Side-chain requirements for a minibinder against a Streptomyces arabinose-binding domain protein

The chosen site on the alpha-L-arabinofuranosidase B arabinose-binding domain-containing protein of Streptomyces posed a problem of mixed chemistry. Phenylalanine, leucine and proline side chains lay among charged residues and exposed backbone, so a binder had to cover nonpolar surface without leaving polar groups buried and unpaired. All structures and effects on binding described here were computed, not measured, and may be mistaken.

Target sequence: MSGASSFPQDVISPRGLQCDRRREDMTRIQTFNMDQKFFVRHHNFEGEINELDFPGPIGDFDWLVHFLRVDQGSRLLAFEAKHPSGFFLRHKNFRIVLEPPDGTELFKQDHAFREVAPLAGDPRDGWHSYQAFQDKFKTRFLAHENLHLFLRDKSESGIAAGDASFRLIET

Starting minibinder, 84 residues: MSDLFNYGDIYPGLLAVEIPTKNGGVKLVIFKEGEILDAFEVPLDENGDPIYAEMKPIEESDLTEEDIEKLKEIYKEKVEKIKQ

This is the structural model for those sequences.
Amino acid sequence: MSGASSFPQDVISPRGLQCDRRREDMTRIQTFNMDQKFFVRHHNFEGEINELDFPGPIGDFDWLVHFLRVDQGSRLLAFEAKHPSGFFLRHKNFRIVLEPPDGTELFKQDHAFREVAPLAGDPRDGWHSYQAFQDKFKTRFLAHENLHLFLRDKSESGIAAGDASFRLIET
Amino acid sequence: MSDLFNYGDIYPGLLAVEIPTKNGGVKLVIFKEGEILDAFEVPLDENGDPIYAEMKPIEESDLTEEDIEKLKEIYKEKVEKIKQ
């Protein structure tokens, strides 16, 4: 039972330290309609939806979801692209674009989305809608139209509730 | 509405900082916690707004010492404004 000294067990591998940005809490954002085969991606710094086998980098479908806080019982979230890091989904002129933070209050408000009851689908299955944070846009939600993402008013002609319903899938 | 969330507490030092280039664009640098995370050259449209779809990555070695000094100064000013 003598305690001979030995080298401490080295649990750090060279590769373990270099993978921090790899995958923690990476999320895909699934659409409710279109047979649930389409996911949110960025393309040319705009928000789009496509099937996962659409040509192009698969990583464009990967998001780091940031929890900002609870607001009136709902999670307030932000969506950072896996690559390029530091770029977030935000609304701008009712389009959804990918832009980096500039330190302004406008960006702070535009990149924040409130996770609310889904306009279509059952929340018990994970479906939600993503409302603009700003009170002046309280009737506007993240929605797809013709494979592009917009901040659309739920009262607009031609919007389907399924166009504004999404599910977060951790990968 | 002012206390809904504190941006700097969630994203410590995560900020985009730009300086103009001689040829009508900007060098854009993403900082995180005082360190350069990524750098790009980005053209501007006719209104002076970045055209991110046409940006090209550059290496930190493509920044001159003067560029880095300007970028860090602007970064510190932005961080101070966020903290106030």
């Amino acid at each position: 039972m003598s305690g001979a000294s030995s080298f401490p067990q080295d649990v750090i591998s060279p590769r373990g330290l270099q993978c921090d940005r790899r995958r923690e809490d990476m999320t895909r954002i699934q659409t409710f309609n279109m047979d649930q085969k389409f996911f949110v991606r960025h393309h040319n710094f705009e928000g789009e939806i496509n099937e996962l086998d659409f040509p192009g980098p698969i990583g464009d479908f990967d998001w780091l979801v940031h929890f900002l806080r609870v607001d009136q019982g709902s999670r307030l979230l932000a969506f950072e692209a896996k690559h390029p890091s530091g770029f977030f989904l935000r609304h701008k002129n009712f389009r959804i674009v990918l832009e980096p933070p500039d330190g302004t209050e406008l960006f702070k408000q535009d990149h924040a989305f409130r996770e609310v009851a889904p306009l279509a689908g059952d929340p018990r299955d994970g479906w939600h809608s993503y409302q603009a944070f700003q009170d002046k846009f309280k009737t506007r939600f993240l929605a797809h139209e013709n494979l592009h993402l917009f901040l659309r008013d739920k009262s607009e002609s031609g919007i389907a509730a399924g166009d504004a319903s999404f599910r977060l899938i951790e990968t | 509405m002012s206390d809904l969330f504190n941006y700097g507490d969630i994203y410590p030092g995560l900020l985009a900082v730009e300086i103009p280039t001689k040829n009508g664009g900007v060098k854009l640098v993403i900082f995180k916690e005082g360190e350069i995370l990524d750098a790009f050259e980005v053209p501007l449209d006719e209104n002076g707004d970045p055209i991110y779809a046409e940006m090209k990555p550059i290496e930190e070695s493509d920044l001159t010492e003067e560029d880095i000094e300007k970028l860090k100064e602007i970064y510190k000013e932005k961080v101070e404004k966020i903290k106030q």

Each trial introduced mutations into the template, the best design found up to that point.

The first trial, Y7F with Y52F, was predicted to be strongly deleterious. Each binder loop residue lost only a hydroxyl. Position 52 still lay against target Phe45, Phe87, Glu99 and Pro100, but position 7 lost target His111 and the binder shifted. Either hydroxyl may have helped set its orientation.

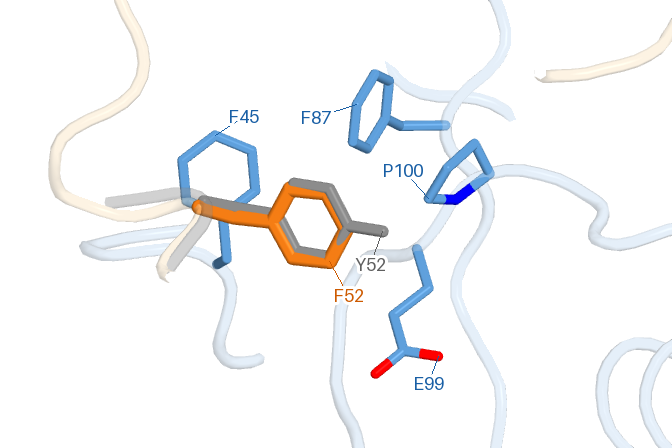
Y52F beside target Phe45, Phe87, Glu99 and Pro100, with the old side chain gray, the new one orange and target residues blue. Dashes in these pictures mark polar contacts in a single prediction; the text goes by what most predictions agree on, which may be fewer bonds.

L14N with L15I was also predicted to be strongly deleterious, and the binder could not be placed reliably. Its Leu14 had rested on target Phe88, whereas Leu15 only grazed the target's Pro101 to Gly103 loop. A polar amide may have been a poor partner for the aromatic ring.

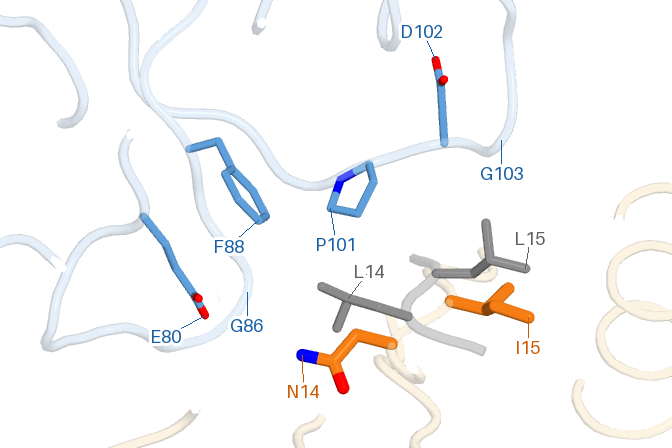
L14N and L15I near target Phe88 and Pro101 to Gly103.

For Y11G with Y52P, the prediction was severely deleterious, with no dependable bound arrangement. Binder Tyr11 had contacted target His66, Leu68 and Phe88 and hydrogen-bonded to His111. The pair removed two well-engaged rings and probably altered both loop backbones.

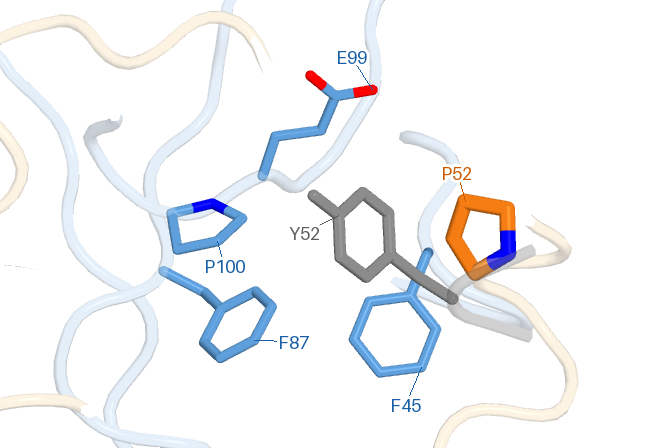
Y52P with target Phe45, Phe87, Glu99 and Pro100.

Combining F5L and I30E was predicted to be highly deleterious and left the binding mode uncertain. Binder Phe5 had sat among target Leu68, Leu76, Lys108 and Ala112, while Ile30, on the binder's second strand, covered target Phe87 and Pro100. Leucine offered less surface, and glutamate presumably brought an unpaired charge to a nonpolar patch.

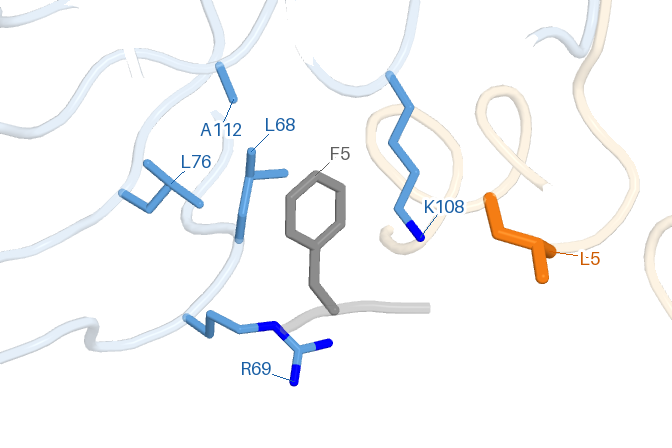
F5L among target Leu68, Leu76, Lys108 and Ala112.

The fifth trial, L14F with L15K, had a strongly deleterious predicted effect. No reliable complex emerged, although binder position 14 stayed hydrophobic. The ring may have been too bulky beside target Phe88, or lysine may have disturbed the binder's first strand.

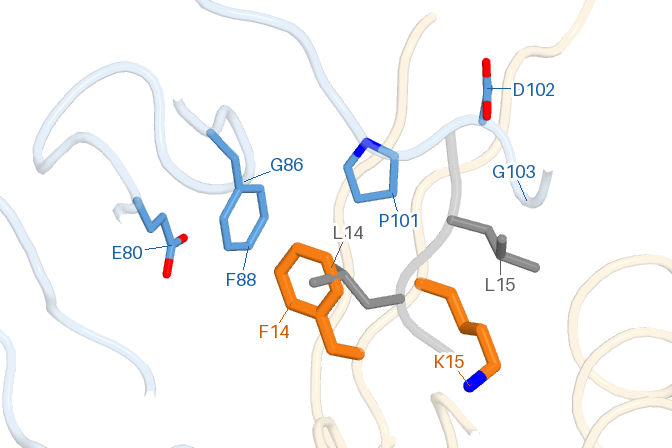
L14F and L15K near target Phe88 and Pro101 to Gly103.

D3P with F5W was predicted to be deleterious. Tryptophan kept the contacts of binder Phe5 and also reached target Arg69 and Phe133. Proline, however, lost the backbone hydrogen bond from binder Asp3 to target Arg69, and binder Tyr7 parted from target Phe107. These losses may have outweighed the added packing.

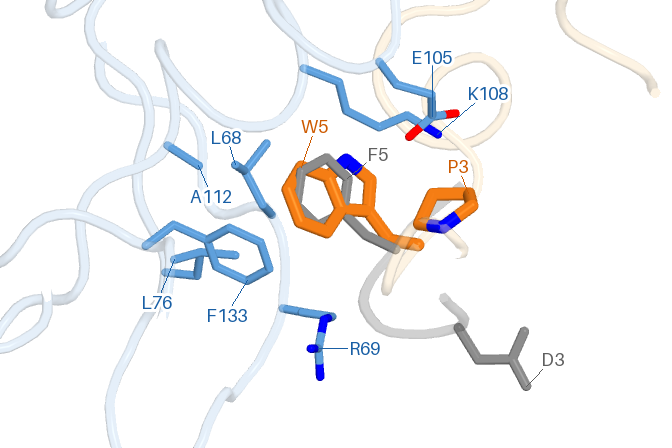
D3P and F5W with target Leu68, Arg69, Lys108 and Phe133.

A strongly deleterious effect was predicted for Y11K with A53L, whose position on the target was unresolved. Lysine replaced the ring beside target His66 and His111 with a flexible cation. Leucine may also have crowded target Asn44, which the binder's small Ala53 had touched.

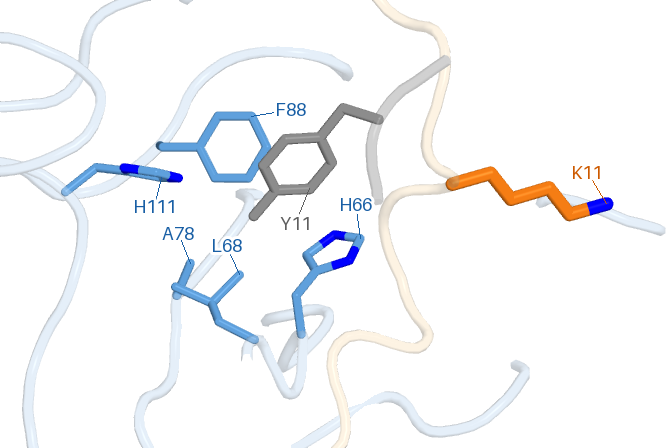
Y11K among target His66, Leu68, Phe88 and His111.

At the binder's N-terminus, M1F with D3F was predicted to be severely deleterious. Met1 had lain against target Gln109, and Asp3 had made its backbone hydrogen bond to target Arg69. With two rings there, no trustworthy complex was obtained, for reasons the contacts did not reveal.

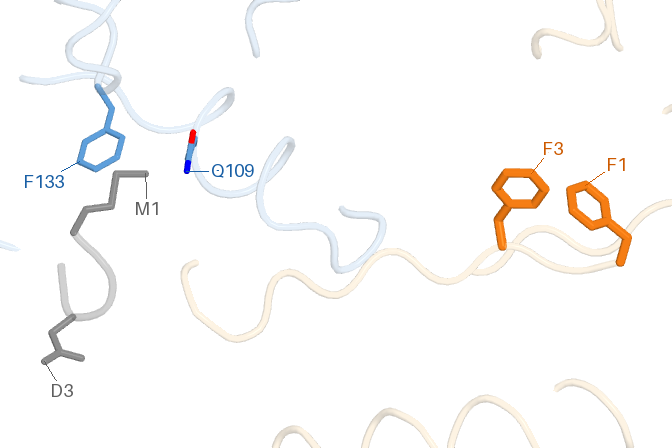
M1F and D3F near target Gln109 and Phe133.

Y11F with M55D was likewise predicted to be strongly deleterious, leaving no well-defined interface. Phenylalanine lacked the hydroxyl for bonding to target His111, while aspartate put a charge where binder Met55 had covered target Phe45 and Phe87. Either change could have been responsible.

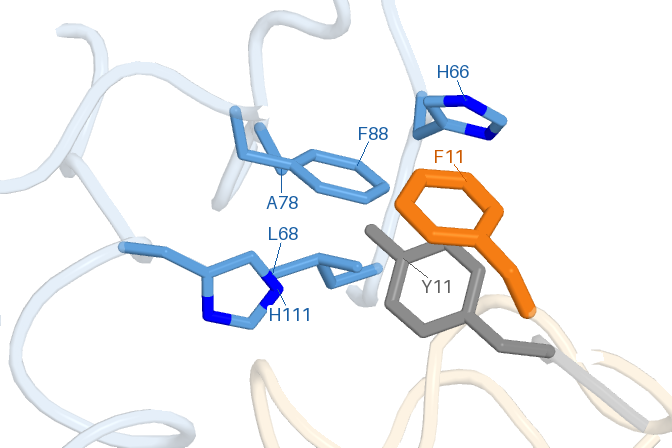
Y11F among target His66, Leu68, Phe88 and His111.

The tenth trial paired A16E with F40Q and was predicted to be highly deleterious. These binder strand residues had touched target Pro100 and Phe87, respectively, and Ala16 had shared a backbone hydrogen bond with target Pro101. The variant could not be positioned with confidence, plausibly because polar side chains suited this nonpolar surface poorly.

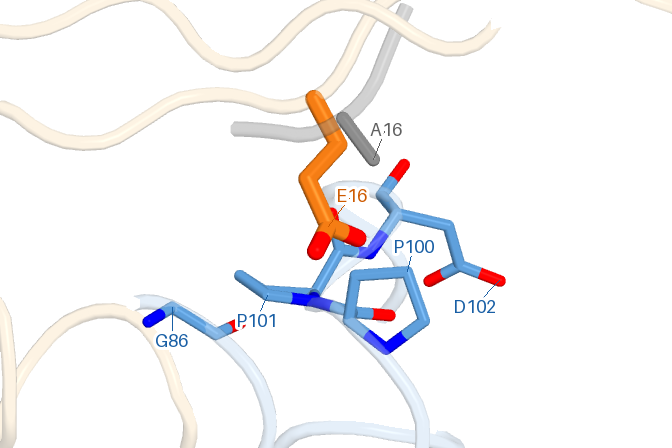
A16E beside target Gly86, Pro100, Pro101 and Asp102.

L14R with M55I was predicted to be strongly deleterious. The arginine formed a salt bridge with target Glu80 but gave up Phe88, and isoleucine kept target Phe45 but not Phe87. The binder shifted, its Tyr52 gaining a hydrogen bond to target Glu99 while losing Phe87 and Pro100. New polar contacts apparently did not repay the lost packing.

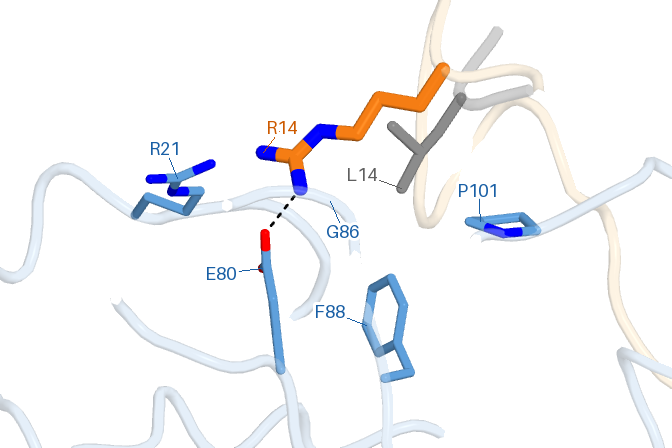
L14R with target Glu80, Gly86 and Phe88.

For L28F with A53G, the predicted effect was again severely deleterious, with no credible placement. Binder Leu28 had only brushed target Phe87 and Pro100, yet a larger ring may not have fitted there. Glycine also removed the methyl group beside target Asn44. The starting design remained the template.

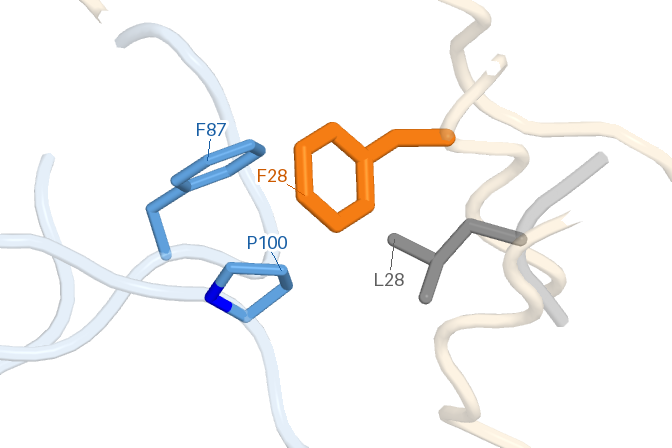
L28F beside target Phe87 and Pro100.

K27F with F40Y was predicted to be beneficial, and both mutations entered the template. Binder position 27 made no steady target contact before or after, and Tyr40 only skimmed target Pro84 and Phe87, where Phe40 had packed against Phe87. Elsewhere, binder Leu14 gained target Gly86, and binder Tyr7 replaced Phe5 as a hydrogen-bond partner of target Lys108. The local contacts did not explain the gain, which may have been indirect.

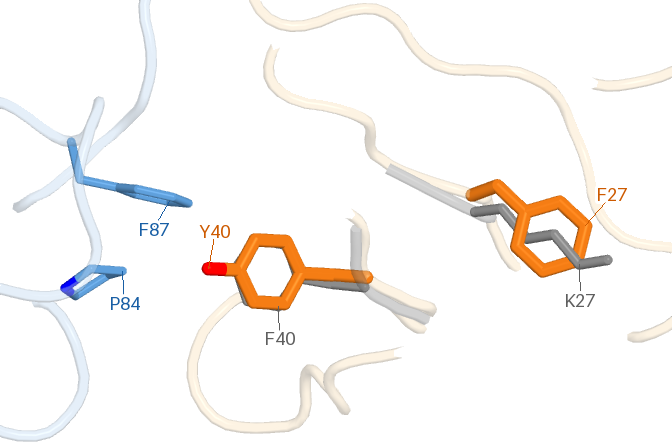
K27F and F40Y with target Pro84 and Phe87.

On this template, L15G with K78L was predicted to be deleterious. Leucine could not keep the hydrogen bond from the binder's helical Lys78 to the backbone of target Asp102, and glycine lost the light contact with the same loop. The binder moved, losing the hydrogen bonds from its Ala16 and Tyr7 to target Pro101 and Lys108.

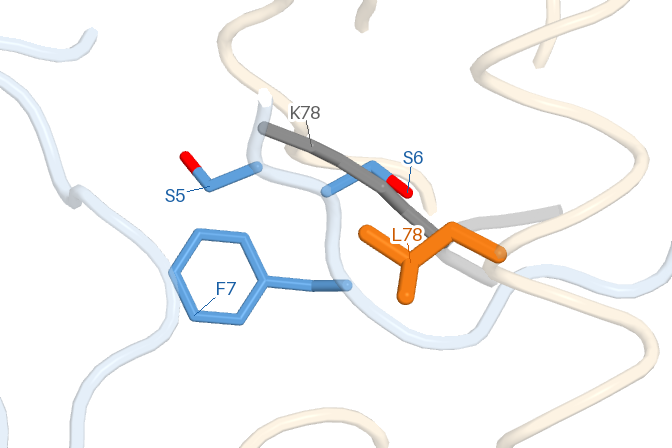
K78L with target Ser5, Ser6 and Phe7.

I10V with K22E had a beneficial predicted effect and was carried forward. The smaller valine still touched target Leu68, while binder position 22 remained without steady contact. Binder Leu4 and Phe5 regained backbone hydrogen bonds to target Arg69 and Lys108, as binder Tyr7 withdrew from target Lys108 and His111. The N-terminal loop may have seated better, though neither mutation could be credited alone.

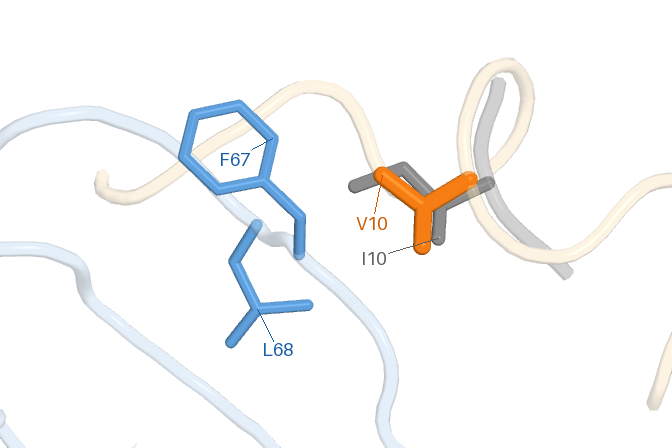
I10V beside target Phe67 and Leu68.

Y7F with L28A was predicted to be deleterious relative to the new template. Binder Phe7 packed against target Pro101, Phe107 and Lys108, where tyrosine had only grazed Pro101, but alanine lost the contact that binder Leu28 now made with target Pro100. Shortening this strand residue may have cost more than the ring gained.

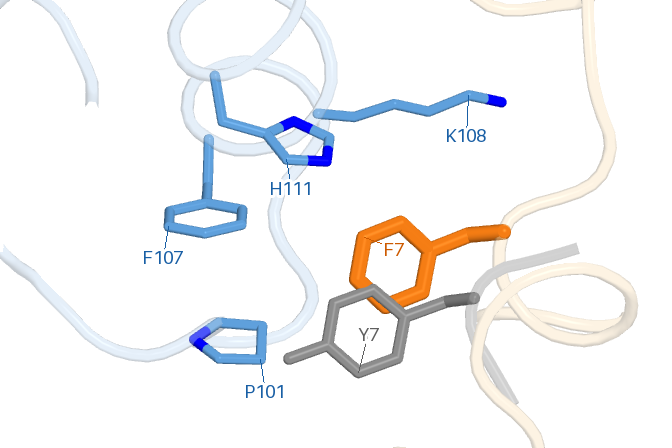
Y7F with target Pro101, Phe107, Lys108 and His111.

The prediction for L4F with L15E was strongly deleterious. Binder position 4 retained target Leu76 and Phe133 but lost Lys108 and exchanged its backbone hydrogen bond to Arg69 for packing. Glutamate made no steady contact, and the neighbouring bond from binder Ala16 to target Pro101 disappeared, suggesting a looser hold on that loop.

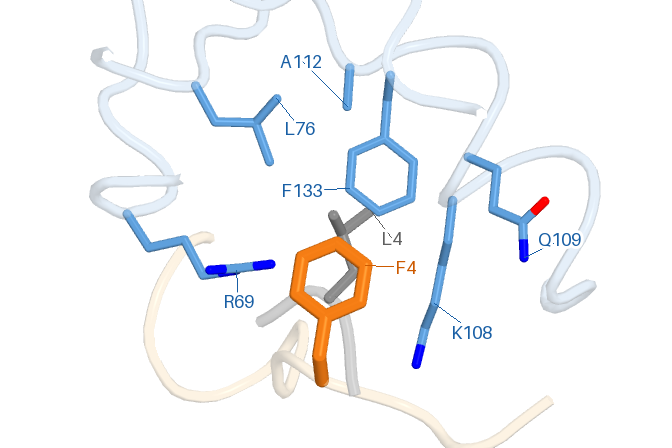
L4F among target Arg69, Leu76, Lys108 and Phe133.

L15Q with Y52L was predicted to be highly deleterious, and no bound geometry could be assigned reliably. Leucine probably could not span target Phe45, Phe87, Glu99 and Pro100 as binder Tyr52 had, although the polar replacement in the first strand may also have contributed.

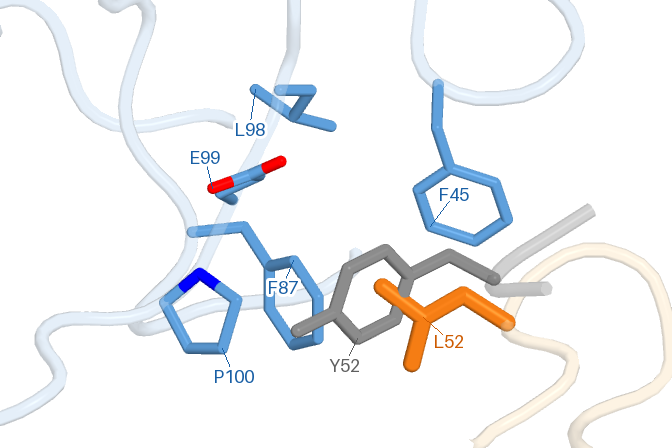
Y52L with target Phe45, Phe87, Glu99 and Pro100.

The best design overall carried I10V, K22E, K27F and F40Y, a combination predicted to be strongly beneficial relative to the start.

Final sequence: MSDLFNYGDVYPGLLAVEIPTENGGVFLVIFKEGEILDAYEVPLDENGDPIYAEMKPIEESDLTEEDIEKLKEIYKEKVEKIKQ

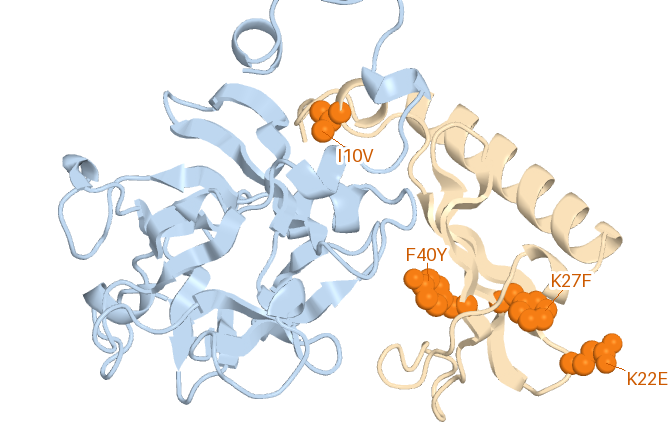
The final complex, with the target pale blue, the binder pale orange and the side chains of I10V, K22E, K27F and F40Y as orange spheres.

The predictions favored a binder that covered two nonpolar regions. In one, binder Leu4, Phe5, Val10 and Leu14 supplied hydrophobic side chains to target Leu68, Leu76, Phe88 and Phe133, while binder Tyr11 offered both a ring and a hydroxyl to target His111. In the other, the binder's small Ala16, aliphatic Leu28, Ile30 and Met55, and aromatic Tyr40 and Tyr52 covered target Phe45, Phe87 and Pro100. Hydrogen bonds involving backbone tied binder positions 4, 5, 16 and 78 to target Arg69, Lys108, Pro101 and Asp102, respectively.

Because mutations came in pairs, single-position preferences remained inferences. Within that limit, the predictions favored keeping binder Tyr11, Leu14, Tyr52 and even the lightly engaged Leu15. They argued against placing charges or amides on the nonpolar patches, and against adding bulk or a salt bridge at the expense of existing packing and backbone hydrogen bonds.